User: The target is the histidine biosynthesis bifunctional protein HisIE from Actinomycetes.

Target sequence: MAAIIQQHDTGEVLMLGWMDDEALRRTLTSGRVTFWSRSRQTYWRKGDTSGHQQLVRSAARDCDGDALLIQVHQVGAACHTGTRTCFDGRALPVVEGPAPADA

Starting nanobody, numbered sequentially along the chain: QVQLVESGGGLVQPGGSLRLSCAASGSISSFILMGWYRQAPGEQRESVASMLDTGSTFYADSVKGRFTISRDNAKNTVALQMNSLKPEDTAVYYCHAIEVVRRRLHHYWGQGTQVTVSS

Predicted complex (target, then binder):
């Protein structure tokens, strides 16, 4: 299932990863975020290579139980590209939705 | 406040069986994870078996096929059936649980129950 990784104090969304039940168990029991790689068929603990660990503060399932929210303290950059989040520098152009016009 | 209390430990001969039970003071349906750890003298505490709130079970390789974890939500207990016991299973066994309260993880541990496998 998809796992949303969020900085616990700022609310910053850091990245999206994938967890099966074993990855979730490892994450909950170790206090370090562990993902499942579908392509490599293996588990990987965030920060083992880079040192940019994701230290667990909280976990929740979404209302349908098919996604996870994991709040963390992020050490350094969350993205393999070196940016704080995996969304940095990748903005899409938008037309803003109308504000409530008559507030 | 959650409290976990283990029972069912004891002395058993190799090849024997024991059933450990862990009673929780809170509802076990509120635990995202429950399980069992063990610690032998001079060794680190190790995971033995655990169960997610979804019913998914996990076992250490050394106990697969011999140990079975189960939950009884009506009795608010988690149990560990230990069959084909070996001397290397000798340890203090601890009940462990993780609860999410107000989006924070809370870990709870029992006091432990001694399991001794000796002829």
């Amino acid at each position: 299932m998809a796992a949303i990784i969020q900085q616990h104090d700022t609310g910053e969304v850091l990245m999206l990863g994938w967890m099966d039940d074993e990855a979730l168990r490892r994450t909950l029991t170790s206090g370090r975020v562990t993902f499942w790689s579908r392509s490599r068929q293996t588990y990987w603990r965030k920060g083992d290579t880079s040192g940019h660990q994701q230290l667990v503060r909280s976990a929740a399932r979404d209302c349908d139980g098919d996604a996870l929210l994991i709040q963390v303290h992020q050490v350094g950059a969350a993205c393999h590209t070196g940016t704080r989040t995996c969304f940095d520098g990748r903005a899409l152009p938008v037309v803003e939705g109308p504000a409530p016009a008559d507030a | 406040q959650v409290q976990l209390v283990e029972s069912g430990g004891g002395l058993v001969q190799p090849g024997g069986s024991l059933r450990l039970s862990c009673a929780a003071s809170g509802s076990i349906s509120s635990f995202i994870l429950m399980g069992w750890y063990r610690q032998a003298p001079g060794e680190q505490r190790e995971s033995v078996a655990s169960m997610l709130d979804t019913g998914s079970t996990f076992y250490a390789d050394s106990v697969k096929g011999r140990f079975t974890i189960s939950r009884d939500n009506a009795k608010n207990t988690v149990a560990l059936q230990m069959n084909s016991l070996k001397p290397e299973d000798t340890a203090v066994y601890y009940c462990h649980a993780i609860e999410v309260v107000r989006r924070r993880l809370h870990h709870y541990w029992g006091q432990g129950t001694q399991v001794t496998v000796s002829s």

Model: All structures and outcomes here are predictions, with no binding measurements behind them.

User: What does Ile32Ser do in the binder's CDR1?

Model: Ile32 rests against the target's Leu28. Serine is predicted to be very harmful, and no reliable binding arrangement emerges. A short, polar side chain probably cannot replace isoleucine's hydrophobic contact with that helix residue. The starting design remains the running best.

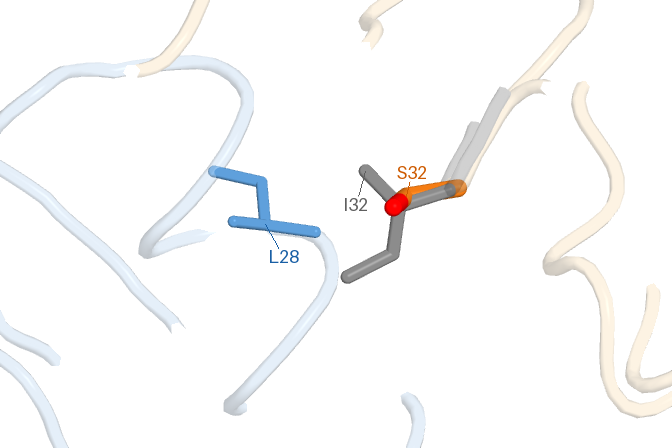
Ile32Ser beside target Leu28, with the old side chain gray, the new one orange and target residues blue. The close-ups each come from a single predicted structure, whose polar contacts are dashed; the text goes by what most predictions agree on, which may be fewer bonds.

User: What about Leu105Phe in CDR3?

Model: Leu105 lies against target Leu28 and Ser58, spanning a helix and a strand. The variant is strongly disfavored by the calculation, which cannot place it on the target with confidence. Phenylalanine is also hydrophobic, so the likely difficulty is fitting its larger, flat ring.

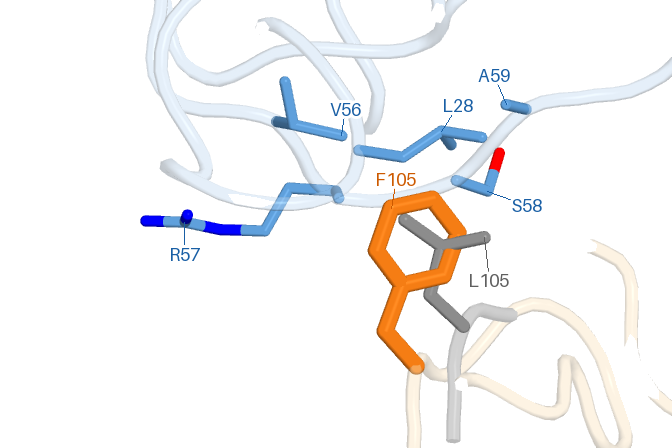
Leu105Phe with target Leu28 and the strand from Val56 to Ala59.

User: How does Asp53Tyr fare in CDR2?

Model: Asp53 forms a salt bridge with target Arg61. Predicted affinity is much lower with tyrosine, and the complex is too uncertain to assign new contacts. Losing the negative charge opposite the arginine is a plausible cause, though added bulk could also matter.

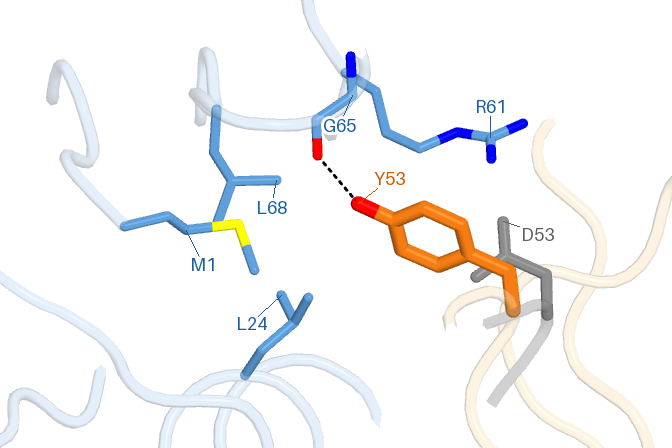
Asp53Tyr among target residues including Leu24, Arg61 and Leu68.

User: And Leu33Phe in CDR1?

Model: Leu33 leans on Arg25 in the target helix. This substitution is predicted to be highly deleterious, leaving no dependable model of the complex. Arginine's carbon chain offers a nonpolar surface, which leucine may fit more easily than a rigid ring does.

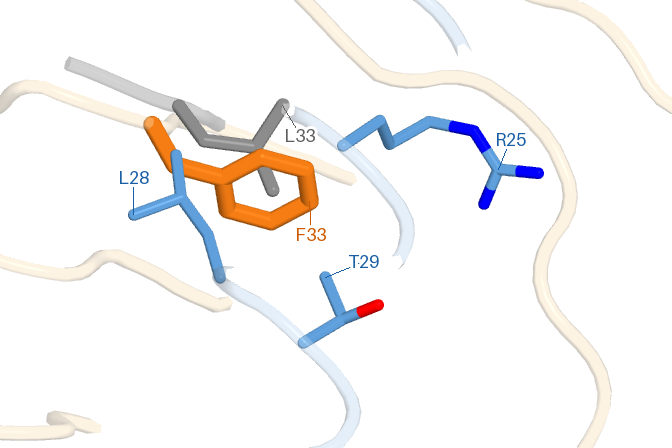
Leu33Phe near target Arg25, Leu28 and Thr29.

User: What happens with Asp53Phe?

Model: This replaces the CDR2 aspartate that pairs with target Arg61. The calculation heavily disfavors it, and the binder's placement becomes uncertain. Like tyrosine, phenylalanine is large and uncharged, which suggests that an aromatic ring cannot make up for the salt bridge.

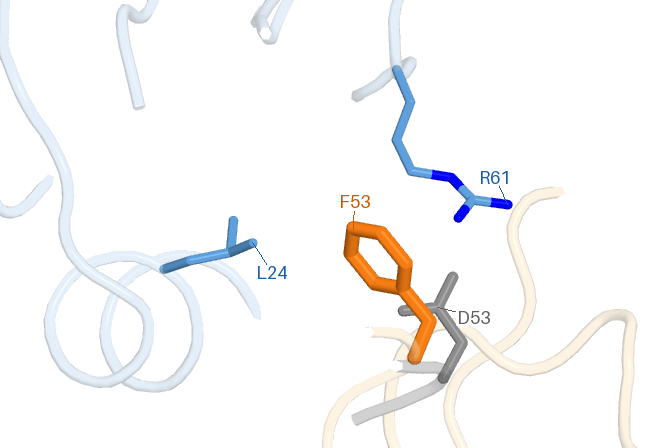
Asp53Phe with target Leu24 and Arg61.

User: How about Ile32Pro?

Model: The isoleucine in question is CDR1's contact with target Leu28. Proline gives a far lower predicted affinity and no trustworthy bound structure. Its ring restricts the backbone and may reshape the loop, but the serine result suggests a shared cause: neither replacement covers Leu28 as isoleucine does.

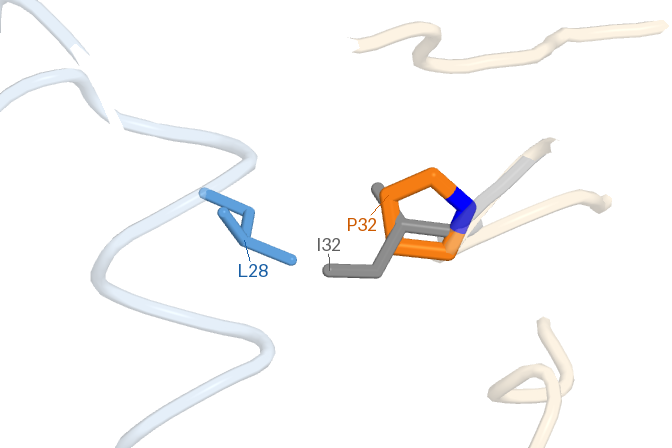
Ile32Pro next to target Leu28.

User: What does Phe58Asn do in CDR2?

Model: The binder's Phe58 lies across Asp21, Glu22 and Arg25 of the target helix. Asparagine is predicted to be severely harmful, and its contacts cannot be established. A broad ring can cover the carbon portions of charged side chains, and a small amide probably offers too little surface.

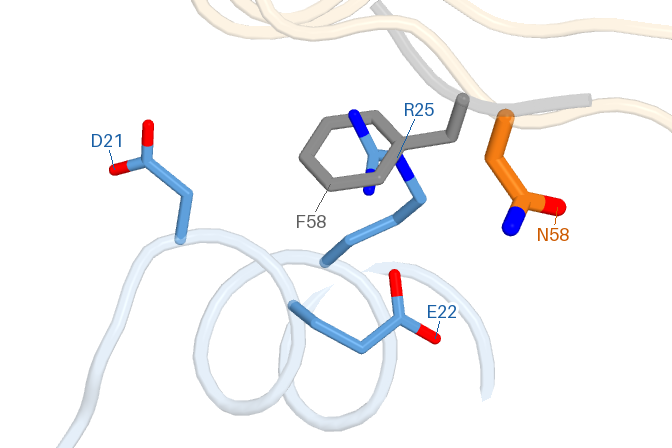
Phe58Asn with target Asp21, Glu22 and Arg25.

User: And Ile98Lys in CDR3?

Model: Ile98 sits against target Leu28 and Thr29. Lysine is strongly disfavored by the calculation, with no convincing complex. It would bring a charge into a largely nonpolar contact, where shedding its surrounding water is likely to be costly.

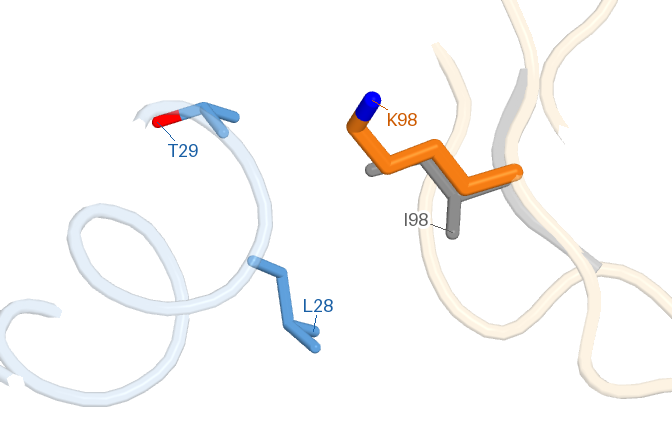
Ile98Lys beside target Leu28 and Thr29.

User: What is the prediction for Leu105Asn?

Model: This is the CDR3 leucine touching target Leu28 and Ser58. Predicted affinity falls sharply, and the binding geometry is unresolved. Asparagine is close to leucine in size but polar. Taken with phenylalanine, it suggests that the position needs both nonpolar character and a particular shape.

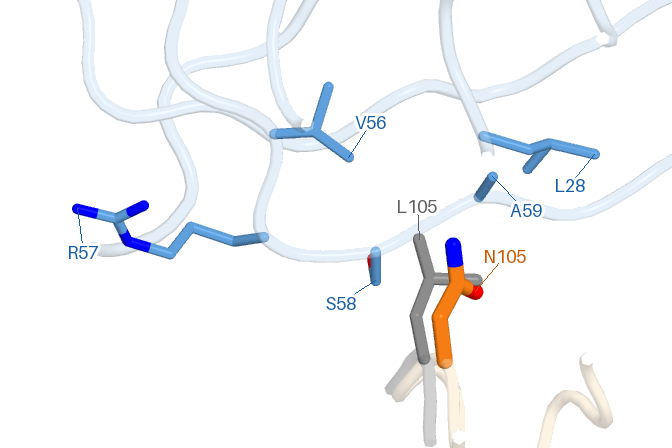
Leu105Asn facing target Leu28 and Val56 through Ala59.

User: How does Arg103Asn fare in CDR3?

Model: Arg103 makes a backbone hydrogen bond to target Ser58. The substitution is predicted to be highly beneficial, and this variant becomes the running best. Asn103 only grazes target Arg57, Ser58 and Gln71, so its direct contacts do not explain so large a gain. One possibility is that a compact, neutral, polar residue sits more easily beside a strand that already carries the positive Arg57.

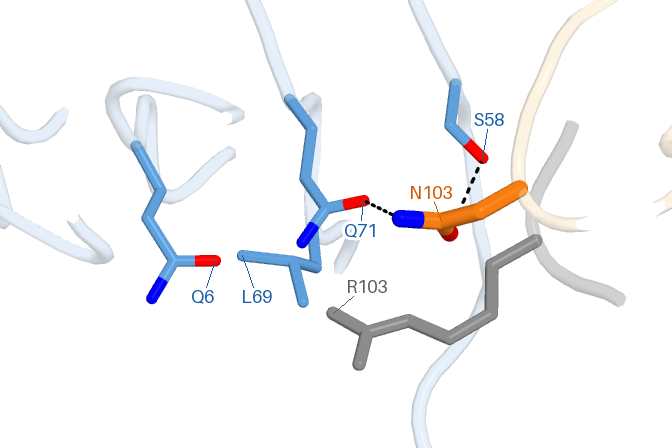
Arg103Asn with target Gln6, Ser58, Leu69 and Gln71.

User: Starting from that variant, what does Asn103Leu do?

Model: Asn103 has only light contact with target Arg57, Ser58 and Gln71. Leucine is predicted to be very deleterious, and no bound arrangement is well supported. It also lacks arginine's charge, so charge removal alone seems insufficient, and the small polar amide probably matters. Asn103 stays.

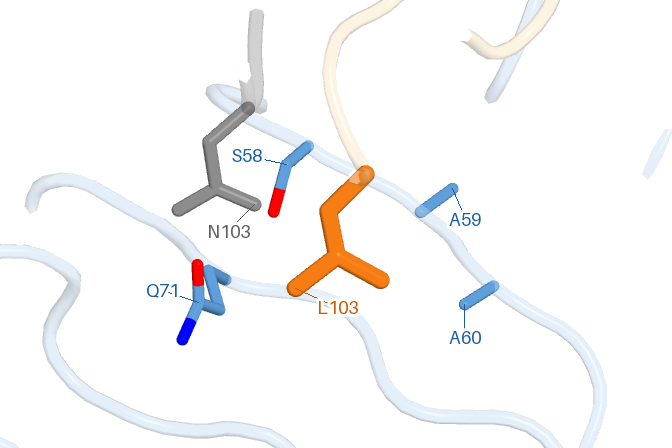
Asn103Leu near target Ser58, Ala59, Ala60 and Gln71.

User: What about Met34Thr in CDR1?

Model: Met34 makes no consistent contact with the target. The substitution is predicted to be roughly neutral. Threonine does not engage the target steadily either, which probably explains the tolerance. The running best keeps methionine.

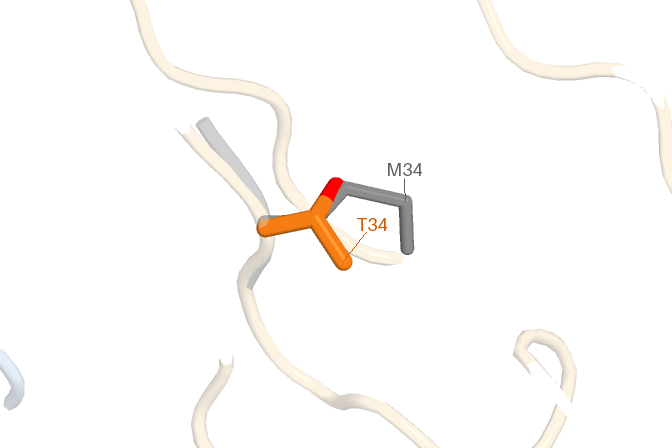
Met34Thr, with no target residue near enough to be drawn.

User: What happens with Asp53Asn?

Model: Asp53 still supplies CDR2's salt bridge to target Arg61. Predicted affinity is far lower than for the running best, and the model gives no reliable contacts. Asparagine nearly preserves aspartate's size and shape while removing its charge. Charge loss is therefore the simplest explanation covering this variant and both aromatic ones.

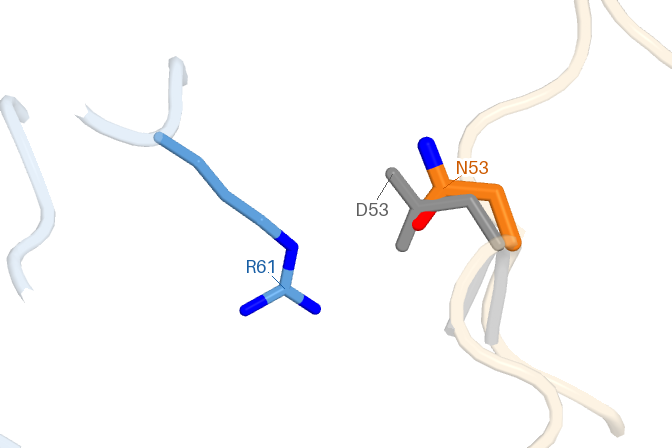
Asp53Asn opposite target Arg61.

User: And Leu105Pro?

Model: In the running best, Leu105 nestles against target Leu28, Val56 and Ser58, and its backbone forms a hydrogen bond with that of target Arg57. Proline is heavily disfavored by the calculation, which settles on no credible complex. It has no backbone NH to donate and may disrupt that pairing. Like the other replacements here, it probably also loses leucine's close fit.

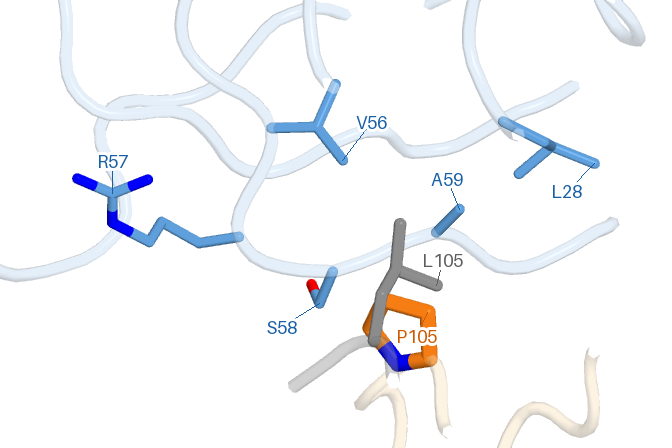
Leu105Pro with target Leu28, Val56, Arg57, Ser58 and Ala59.

User: What does Arg104Asp do in CDR3?

Model: Arg104 lies against target Arg57, bringing their positive charges close together. Reversing the charge is predicted to be very harmful, so arginine stays. Asp104 merely brushes target Arg57 and Ser58. The long arginine may provide packing that outweighs the repulsion, while the short aspartate gains no salt bridge in exchange.

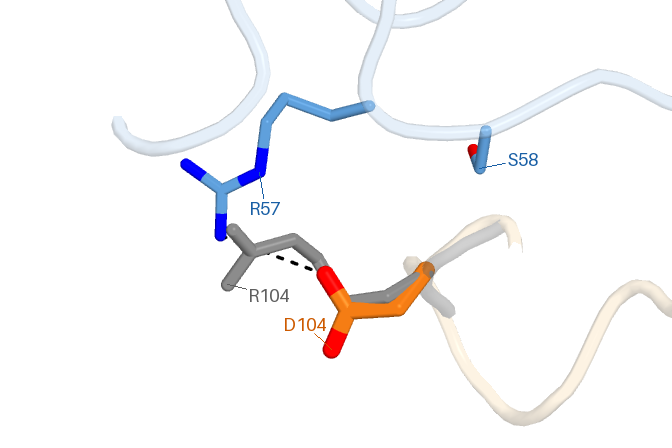
Arg104Asp beside target Arg57 and Ser58.

User: How does Leu52Gln fare in CDR2?

Model: Leu52 contacts Asp21 and Leu24 on the target helix. Glutamine is predicted to be helpful and joins Asn103 in the running best. Gln52 forms hydrogen bonds with the backbone of target Asp21 and with target Arg61, so its amide plausibly helps by linking helix and strand.

Other contacts shift too. Binder Leu33 gains packing against target Leu28 and Thr29, while binder Phe58 loses its packing against target Asp21 and Glu22. The gain may partly reflect this rearrangement.

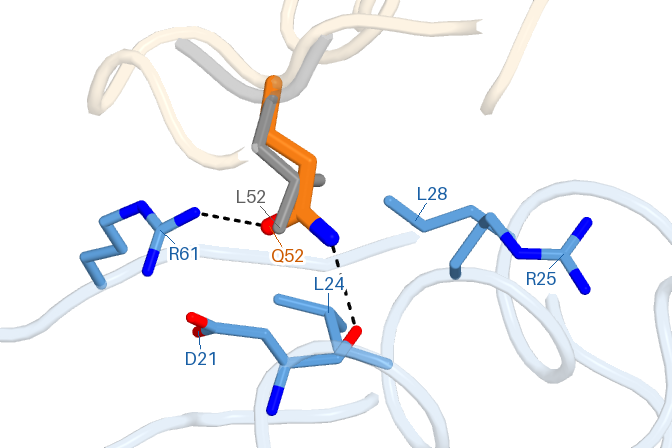
Leu52Gln among target Asp21, Leu24, Arg25, Leu28 and Arg61.

User: Which design is best overall?

Model: It is Leu52Gln + Arg103Asn, which the calculation strongly favors over the start. Its interface is predicted with moderate confidence.

Final sequence: QVQLVESGGGLVQPGGSLRLSCAASGSISSFILMGWYRQAPGEQRESVASMQDTGSTFYADSVKGRFTISRDNAKNTVALQMNSLKPEDTAVYYCHAIEVVRNRLHHYWGQGTQVTVSS

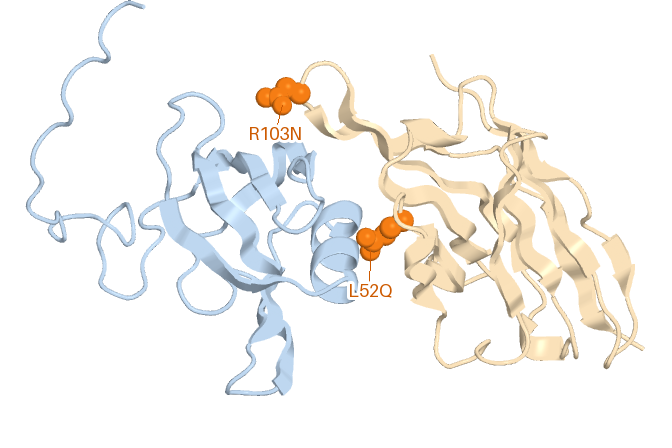
The whole final complex, with the target pale blue, the binder pale orange and the Leu52Gln + Arg103Asn side chains as orange spheres.

User: What does this target want from a binder?

Model: The predictions favor branched, nonpolar side chains around target Leu28, supplied by binder Ile32, Leu33, Ile98 and Leu105, with the ring of binder Phe58 against target Arg25. At target Arg61 they favor the negative charge of binder Asp53 and the hydrogen-bonding amide of binder Gln52.

Along the target strand they favor a small polar residue at binder position 103, where asparagine hydrogen-bonds to target Ser58 and Gln71 in the final model. They also favor keeping binder Arg104 against target Arg57 and preserving the backbone pairing of binder Leu105. Binder Thr54, Ser56 and His107 touch target Arg61, Asp21 and Thr29 respectively, but no variant tests them.

The predictions argue against polar or charged residues in the nonpolar cluster, phenylalanine at binder positions 33 and 105, proline at 32 and 105, leucine at 103, and removing the charge at 53. They also caution against reversing a charge, as at 104, merely because a like charge sits nearby.